# Fitting a helical minibinder to a protein tyrosine phosphatase

The target is a protein tyrosine phosphatase from Gammaproteobacteria, and its site poses a problem of mixed chemistry. Nonpolar proline, leucine and alanine side chains sit on a helix, beside loops that mingle alanine and valine with histidine, threonine and glutamate. A binder must cover nonpolar surface without leaving polar groups stripped of water and lacking partners.

Target sequence: MAPAIKVLFLCTHNACRSILAEAIGRDLLIKLEDVTSAKWQFASAGSAPAGVVHPQTLLQLAHRGYSTEGLSSKNWDVMADFTPDLVITVCDSAAGETCPLWLGHTLKLHWGLPDPTSTDPADMDAQFSSVIGTLEKRITALISLPLSAGIDAQKVSLQSIASQFPLT

Starting minibinder, 77 residues: NLSRAEQIRILKKMIEIARIITAAYTYRLKELREKKARNGGNPLPDGKEKEMVMLEAKVKMGEEVTLPLLRKLLANV

Computed backbone of the complex, before any changes:
Amino acid sequence: MAPAIKVLFLCTHNACRSILAEAIGRDLLIKLEDVTSAKWQFASAGSAPAGVVHPQTLLQLAHRGYSTEGLSSKNWDVMADFTPDLVITVCDSAAGETCPLWLGHTLKLHWGLPDPTSTDPADMDAQFSSVIGTLEKRITALISLPLSAGIDAQKVSLQSIASQFPLT
Amino acid sequence: NLSRAEQIRILKKMIEIARIITAAYTYRLKELREKKARNGGNPLPDGKEKEMVMLEAKVKMGEEVTLPLLRKLLANV
Repeated sequence: MAPAIKVLFLCTHNACRSILAEAIGRDLLIKLEDVTSAKWQFASAGSAPAGVVHPQTLLQLAHRGYSTEGLSSKNWDVMADFTPDLVITVCDSAAGETCPLWLGHTLKLHWGLPDPTSTDPADMDAQFSSVIGTLEKRITALISLPLSAGIDAQKVSLQSIASQFPLT
Repeated sequence: NLSRAEQIRILKKMIEIARIITAAYTYRLKELREKKARNGGNPLPDGKEKEMVMLEAKVKMGEEVTLPLLRKLLANV
């Protein structure tokens, strides 16, 4: 029996970038189920959560046809029972934060991205498109990896995804 | 005379819209509360105290009435 690979996206506030990653990940699993060799679960959390998903995050996802069901801004401590196999920080402040002990042994990747909600309103749609497009490419690469021998066997490939698909 | 599938599609869209609207009120309320806290808890000027009262009511309506009702309707289709 091959258990699901559990991915936790982290950002300090869990209001935009980590929410985008969770929603995109869930959608791509449906669309690309024939190309992934593993079962996956995606979630998100923050160290200092905003407590509400940013309205632009919800609008931009909905406009692009992504489901927003089940998305929430929450503290990483409520995710302790998720037991992630992989943690991906999506903002630079989260990469420098001290993780709780229950995450200490989990493989960590950094996919740093700008916060599109802090972008000037005239440029906000373009910044969301850039961030979303980058996440789509990185998550597609992630779920396409041959992980039948486990995550650790693909550590180098996992660590190279961000540099292969930089923000554009 | 909507089909079951069309009723589900419409209700899901209504839930999506209600979530976005409620999130916008919640985020604006959060901003005003933070501004008031930075100002020592003193009343905010320019009608912002009335705006906070209105926003509290709109957030409560979305969270406690509108969204639960729509989710119940969806569950019963």

All structures and changes in binding described here are computed predictions, unconfirmed by measurement. Each variant is built from and compared with the incumbent, the best design so far, and every mutation lies in the binder's first helix.

## 1. Lys30 to Tyr

Lys30 to Tyr is predicted to strongly favor binding. Both side chains rest against target Ala50, but a flexible, charged chain gives way to a flat ring with a hydroxyl, which may cover this loop better. The gain comes although binder Arg19 loses its hydrogen bond to the backbone of target Leu71. This variant becomes the incumbent.

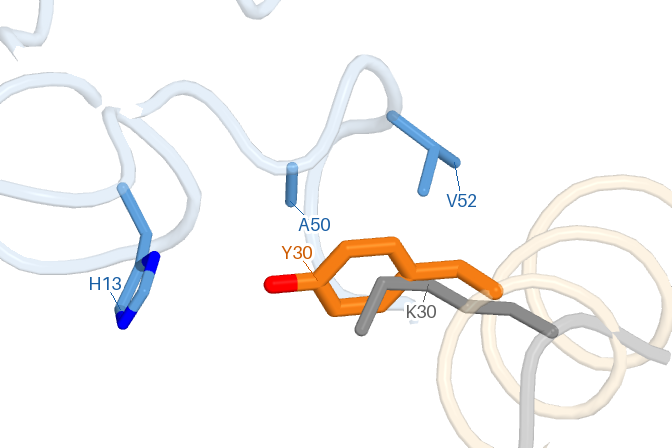
Lys30 to Tyr, with the old side chain gray, the new one orange, and target His13, Ala50 and Val52 blue. Throughout, dashed lines are the polar contacts of just the one model drawn; only those that persist from model to model count as bonds in the text.

## 2. Glu16 to Tyr and Ala24 to Asp

Relative to the incumbent, the variant with Glu16 to Tyr and Ala24 to Asp is expected to bind far worse. Position 16 still meets target Ala62, and position 24 still meets target Pro55. Pressing a carboxylate against nonpolar proline is plausibly costly, though the bulky tyrosine could also contribute. Neither mutation is kept.

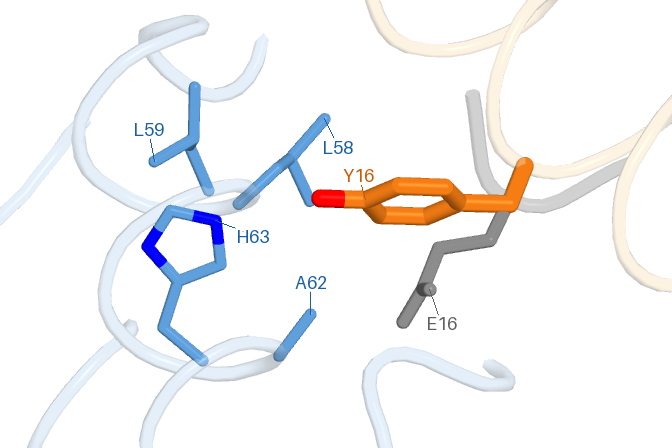
Glu16 to Tyr beside target Leu58, Leu59, Ala62 and His63.

## 3. Glu16 to Asp and Tyr30 to Phe

With Glu16 to Asp and Tyr30 to Phe, the binder's predicted grip is much weaker. The shorter Asp16 leaves target Ala62 and only grazes target Thr68, while Phe30 stays on target Ala50. Either the lost reach or the missing hydroxyl could be responsible, and the incumbent stands.

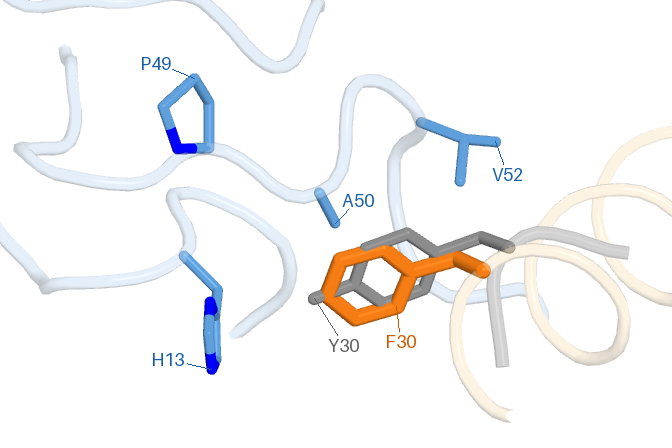
Tyr30 to Phe with target His13, Pro49, Ala50 and Val52.

## 4. Tyr30 to Leu

The binder with Tyr30 to Leu is expected to bind far less avidly than the incumbent. Leucine lies against target Val52 instead of Ala50. Because this mutation comes alone, it suggests that nonpolar character is insufficient here, and that tyrosine's reach, shape or hydroxyl matters. Tyr30 stays.

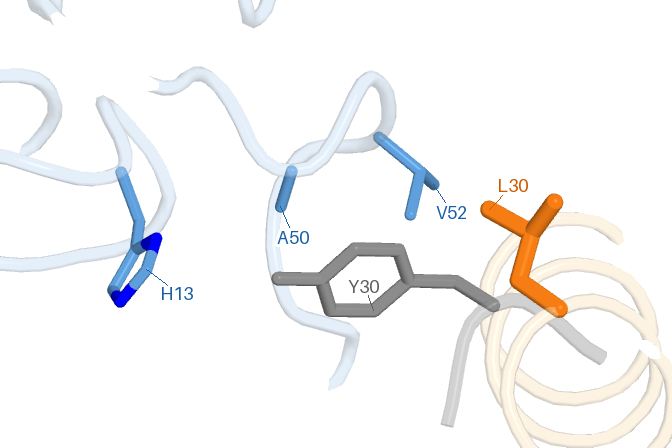
Tyr30 to Leu near target His13, Ala50 and Val52.

## 5. Arg19 to Leu and Ala23 to Ile

Together, Arg19 to Leu and Ala23 to Ile are predicted to strongly disfavor binding. In the incumbent, Arg19 hydrogen-bonds to target Thr68 and Ala23 sits against target Pro55. Leucine's side chain cannot form such bonds, and isoleucine may crowd the proline, but the variant has no reliable bound structure to support either idea. It is set aside.

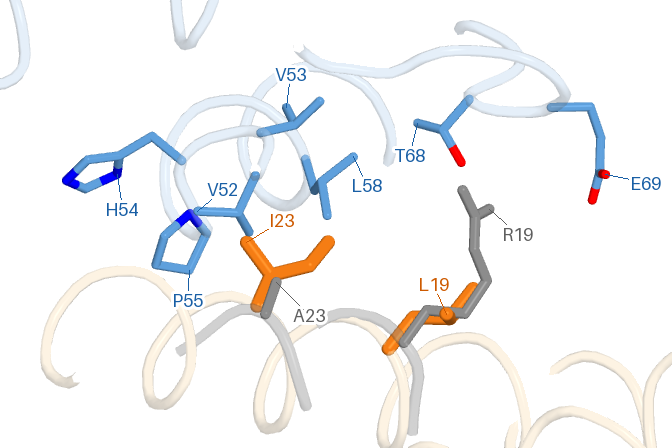
Arg19 to Leu and Ala23 to Ile, laid onto the incumbent's pose near target Pro55, Leu58 and Thr68.

## 6. Ala23 to Leu and Tyr27 to Phe

Compared with the incumbent, Ala23 to Leu with Tyr27 to Phe gives much worse predicted binding. The incumbent's Tyr27 covers target Val52, His54 and Pro55, one helical turn from binder Ala23. The variant cannot be placed with confidence, so crowding at 23 and loss of the hydroxyl at 27 remain conjectures. Both mutations are dropped.

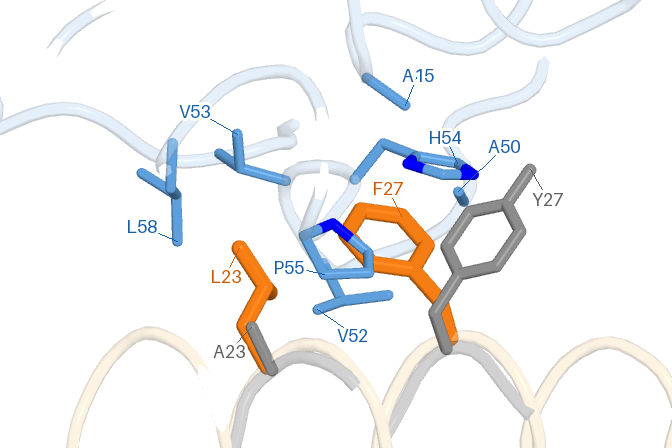
Ala23 to Leu and Tyr27 to Phe, overlaid on the incumbent's pose beside target Val52, His54 and Pro55.

## 7. Ala23 to Gly and Ala24 to Leu

With Ala23 to Gly and Ala24 to Leu, the modelled grip is far weaker. Both alanines touch target Pro55 in the incumbent, but where their replacements sit is uncertain. Glycine removes a methyl group and can loosen a helix, while leucine adds bulk, so either might spoil the fit. The incumbent is unchanged.

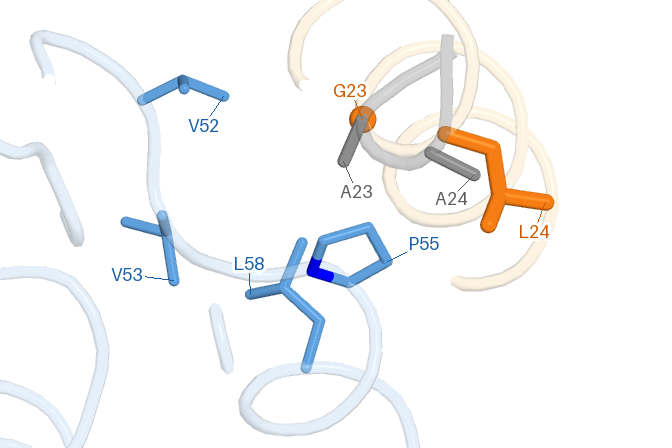
Ala23 to Gly and Ala24 to Leu with target Val52, Val53, Pro55 and Leu58.

## 8. Arg19 to Thr and Thr26 to Gly

The binder with Arg19 to Thr and Thr26 to Gly is predicted to bind more avidly than the incumbent. Thr19 gives up the hydrogen bonds to target Thr68 and merely brushes target Leu58, while Gly26 retains little of threonine's contact with target Val52. These contacts do not explain the gain, though they suggest that arginine's bonds are dispensable. Both mutations join Tyr30 in the new incumbent.

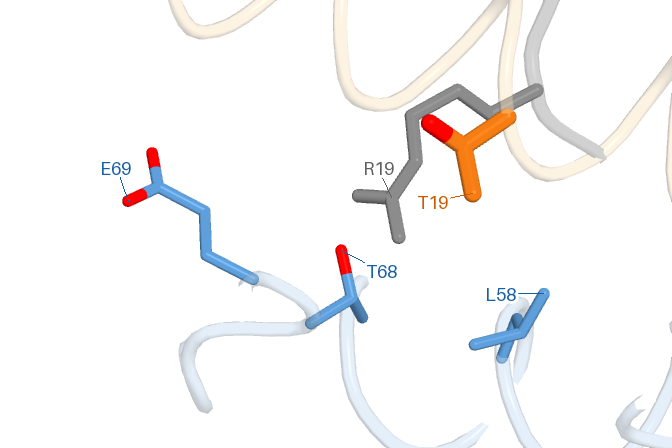
Arg19 to Thr near target Leu58, Thr68 and Glu69.

## 9. Ile20 to Glu and Ala23 to Ile

Ile20 to Glu and Ala23 to Ile are computed to disfavor binding heavily. In the incumbent, Ile20 nestles against target Leu58 and Leu59, where a charge would find little to replace its water. Isoleucine at 23 may also be too large beside target Pro55. No dependable pose emerges to separate these explanations, and the pair is discarded.

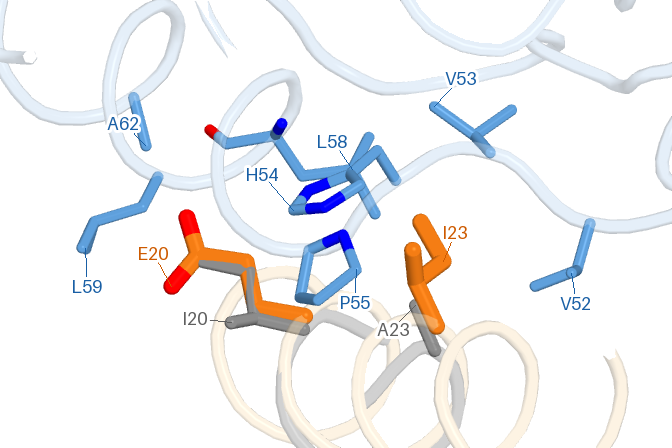
Ile20 to Glu and Ala23 to Ile, laid onto the incumbent's pose by target Pro55, Leu58 and Leu59.

## 10. Tyr30 to Met

Relative to the incumbent, the Tyr30 to Met variant is expected to bind worse. Methionine reaches both target Ala50 and Val52, but binder Ala23 loses contact with target Pro55. A flexible chain may substitute poorly for tyrosine's rigid ring, even when it touches more neighbors. Tyr30 is retained.

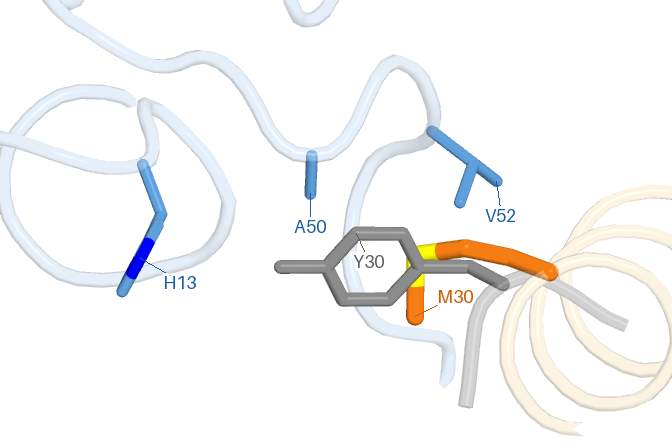
Tyr30 to Met beside target His13, Ala50 and Val52.

## 11. Ala23 to Tyr and Tyr27 to Thr

With Ala23 to Tyr and Tyr27 to Thr, the binder is predicted to grip far less well. In effect, the ring moves one turn along the helix, vacating its place over target Val52, His54 and Pro55. That could crowd position 23 and leave a gap at 27, although the bound arrangement is unresolved. The incumbent holds.

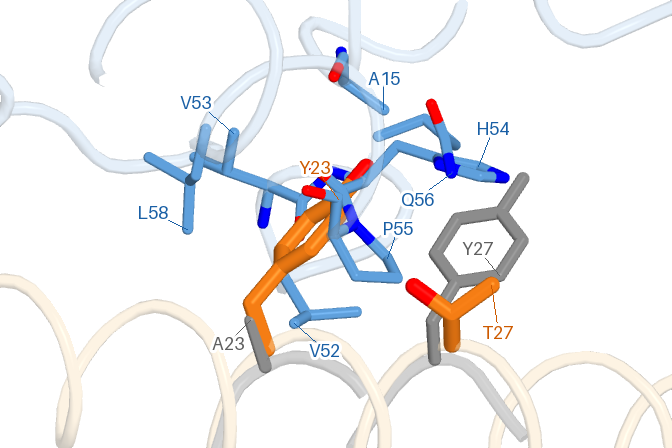
Ala23 to Tyr and Tyr27 to Thr, overlaid on the incumbent's pose near target Val52, His54 and Pro55.

## 12. Ala24 to Phe and Tyr30 to Val

The binder with Ala24 to Phe and Tyr30 to Val is expected to bind much less avidly. Phe24 keeps target Pro55 and adds Leu59, while Val30 trades target Ala50 for Val52. That trade echoes leucine at 30, making valine a reasonable suspect without clearing phenylalanine. Neither is carried forward.

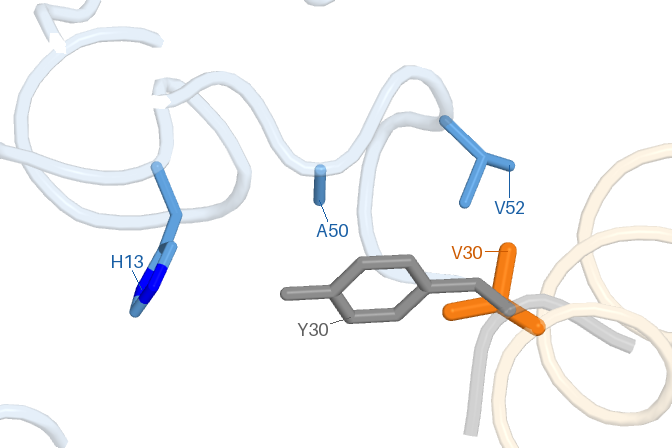
Tyr30 to Val with target His13, Ala50 and Val52.

## 13. Ala24 to Ile and Tyr27 to Trp

Ala24 to Ile and Tyr27 to Trp are together predicted to favor binding. Trp27 preserves the contacts with target Val52, His54 and Pro55 and extends to Ala15 and Ala50. Ile24 stays on target Pro55, and binder Tyr30 now also meets target Val52. Broader nonpolar coverage is a plausible reason, though neither mutation can be credited alone. This variant becomes the incumbent.

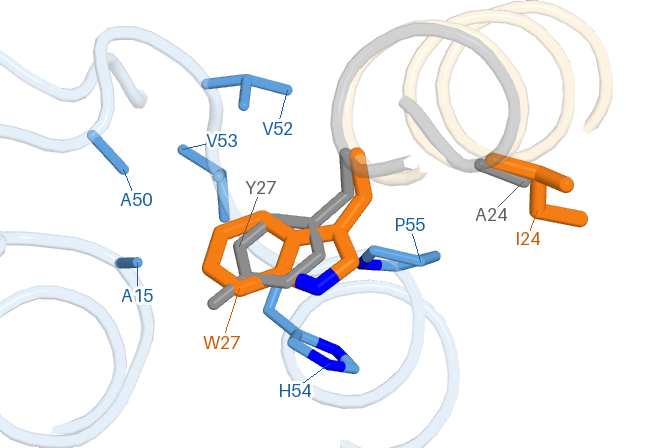
Ala24 to Ile and Tyr27 to Trp among target Ala15, Ala50, Val52, His54 and Pro55.

## 14. Ala23 to Leu and Trp27 to Phe

Against the incumbent, Ala23 to Leu with Trp27 to Phe gives far worse computed binding. The pair shrinks the ring that spans the target's loops and enlarges the side chain facing target Pro55. Lost coverage and crowding are both possible, but the new contacts cannot be assigned reliably. Ala23 and Trp27 remain.

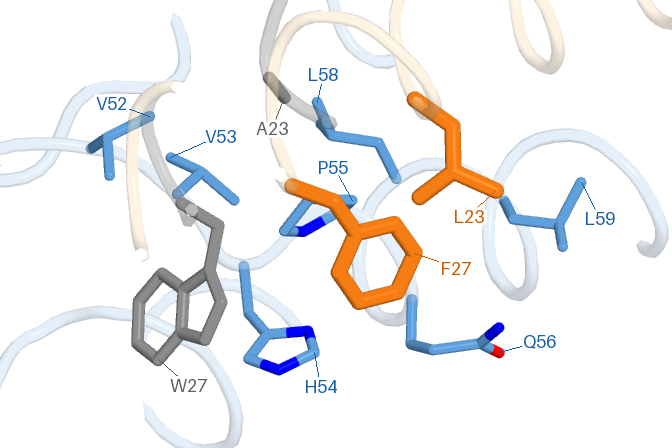
Ala23 to Leu and Trp27 to Phe near target Val52, His54, Pro55 and Leu58.

## 15. Gly26 to Met and Tyr30 to Phe

With Gly26 to Met and Tyr30 to Phe, the predicted grip is much poorer. Met26 settles onto target Val52, which glycine scarcely reaches, while Phe30 keeps target Ala50 but exchanges Val52 for His13. Binder Arg71, in the second helix, also loses its salt bridge to target Glu69. Methionine may displace the ring, or the hydroxyl may be missed. The incumbent stays.

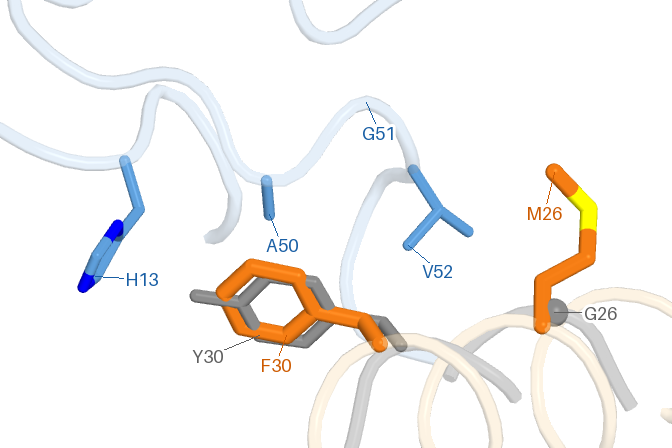
Gly26 to Met and Tyr30 to Phe with target His13, Ala50, Gly51 and Val52.

## The best design and what this target wants

Variant 13 is the best overall, with far better predicted binding than the start. It carries Arg19 to Thr, Ala24 to Ile, Thr26 to Gly, Tyr27 to Trp and Lys30 to Tyr.

Final sequence: NLSRAEQIRILKKMIEIATIITAIYGWRLYELREKKARNGGNPLPDGKEKEMVMLEAKVKMGEEVTLPLLRKLLANV

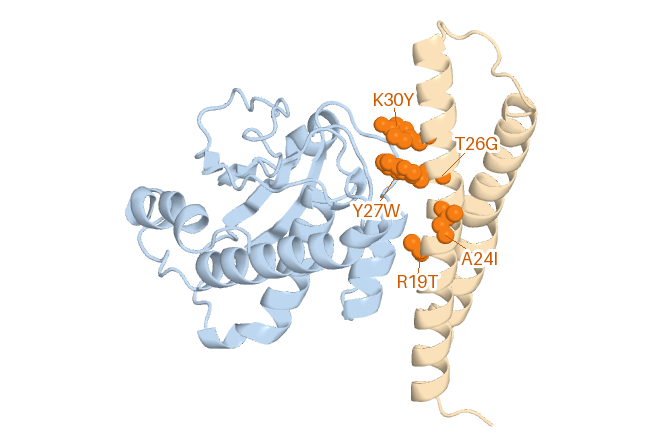
The final complex, with the target pale blue, the binder pale orange, and side chains that differ from the start as orange spheres.

The predictions favor a largely nonpolar helical face. Binder Ile20 lies against target Leu58 and Leu59, binder Ala23 and Ile24 meet target Pro55, and the broad Trp27 ring spans that proline and the neighboring loops. Tyrosine at 30, over target Ala50 and Val52, is the best-supported choice because single mutations isolate it. Binder Glu16 rests on target Ala62, and binder Arg71 pairs with target Glu69. Small residues at 19 and 26 are favored as a pair.

The predictions argue against lysine, leucine or methionine at 30. More tentatively, since these mutations come with partners, they discourage phenylalanine or valine there, acidic residues at 20 or 24, aspartate or tyrosine at 16, and side chains smaller than tyrosine at 27. Alanine is the safest choice at 23, where every variant with a larger or smaller residue is predicted to bind far worse.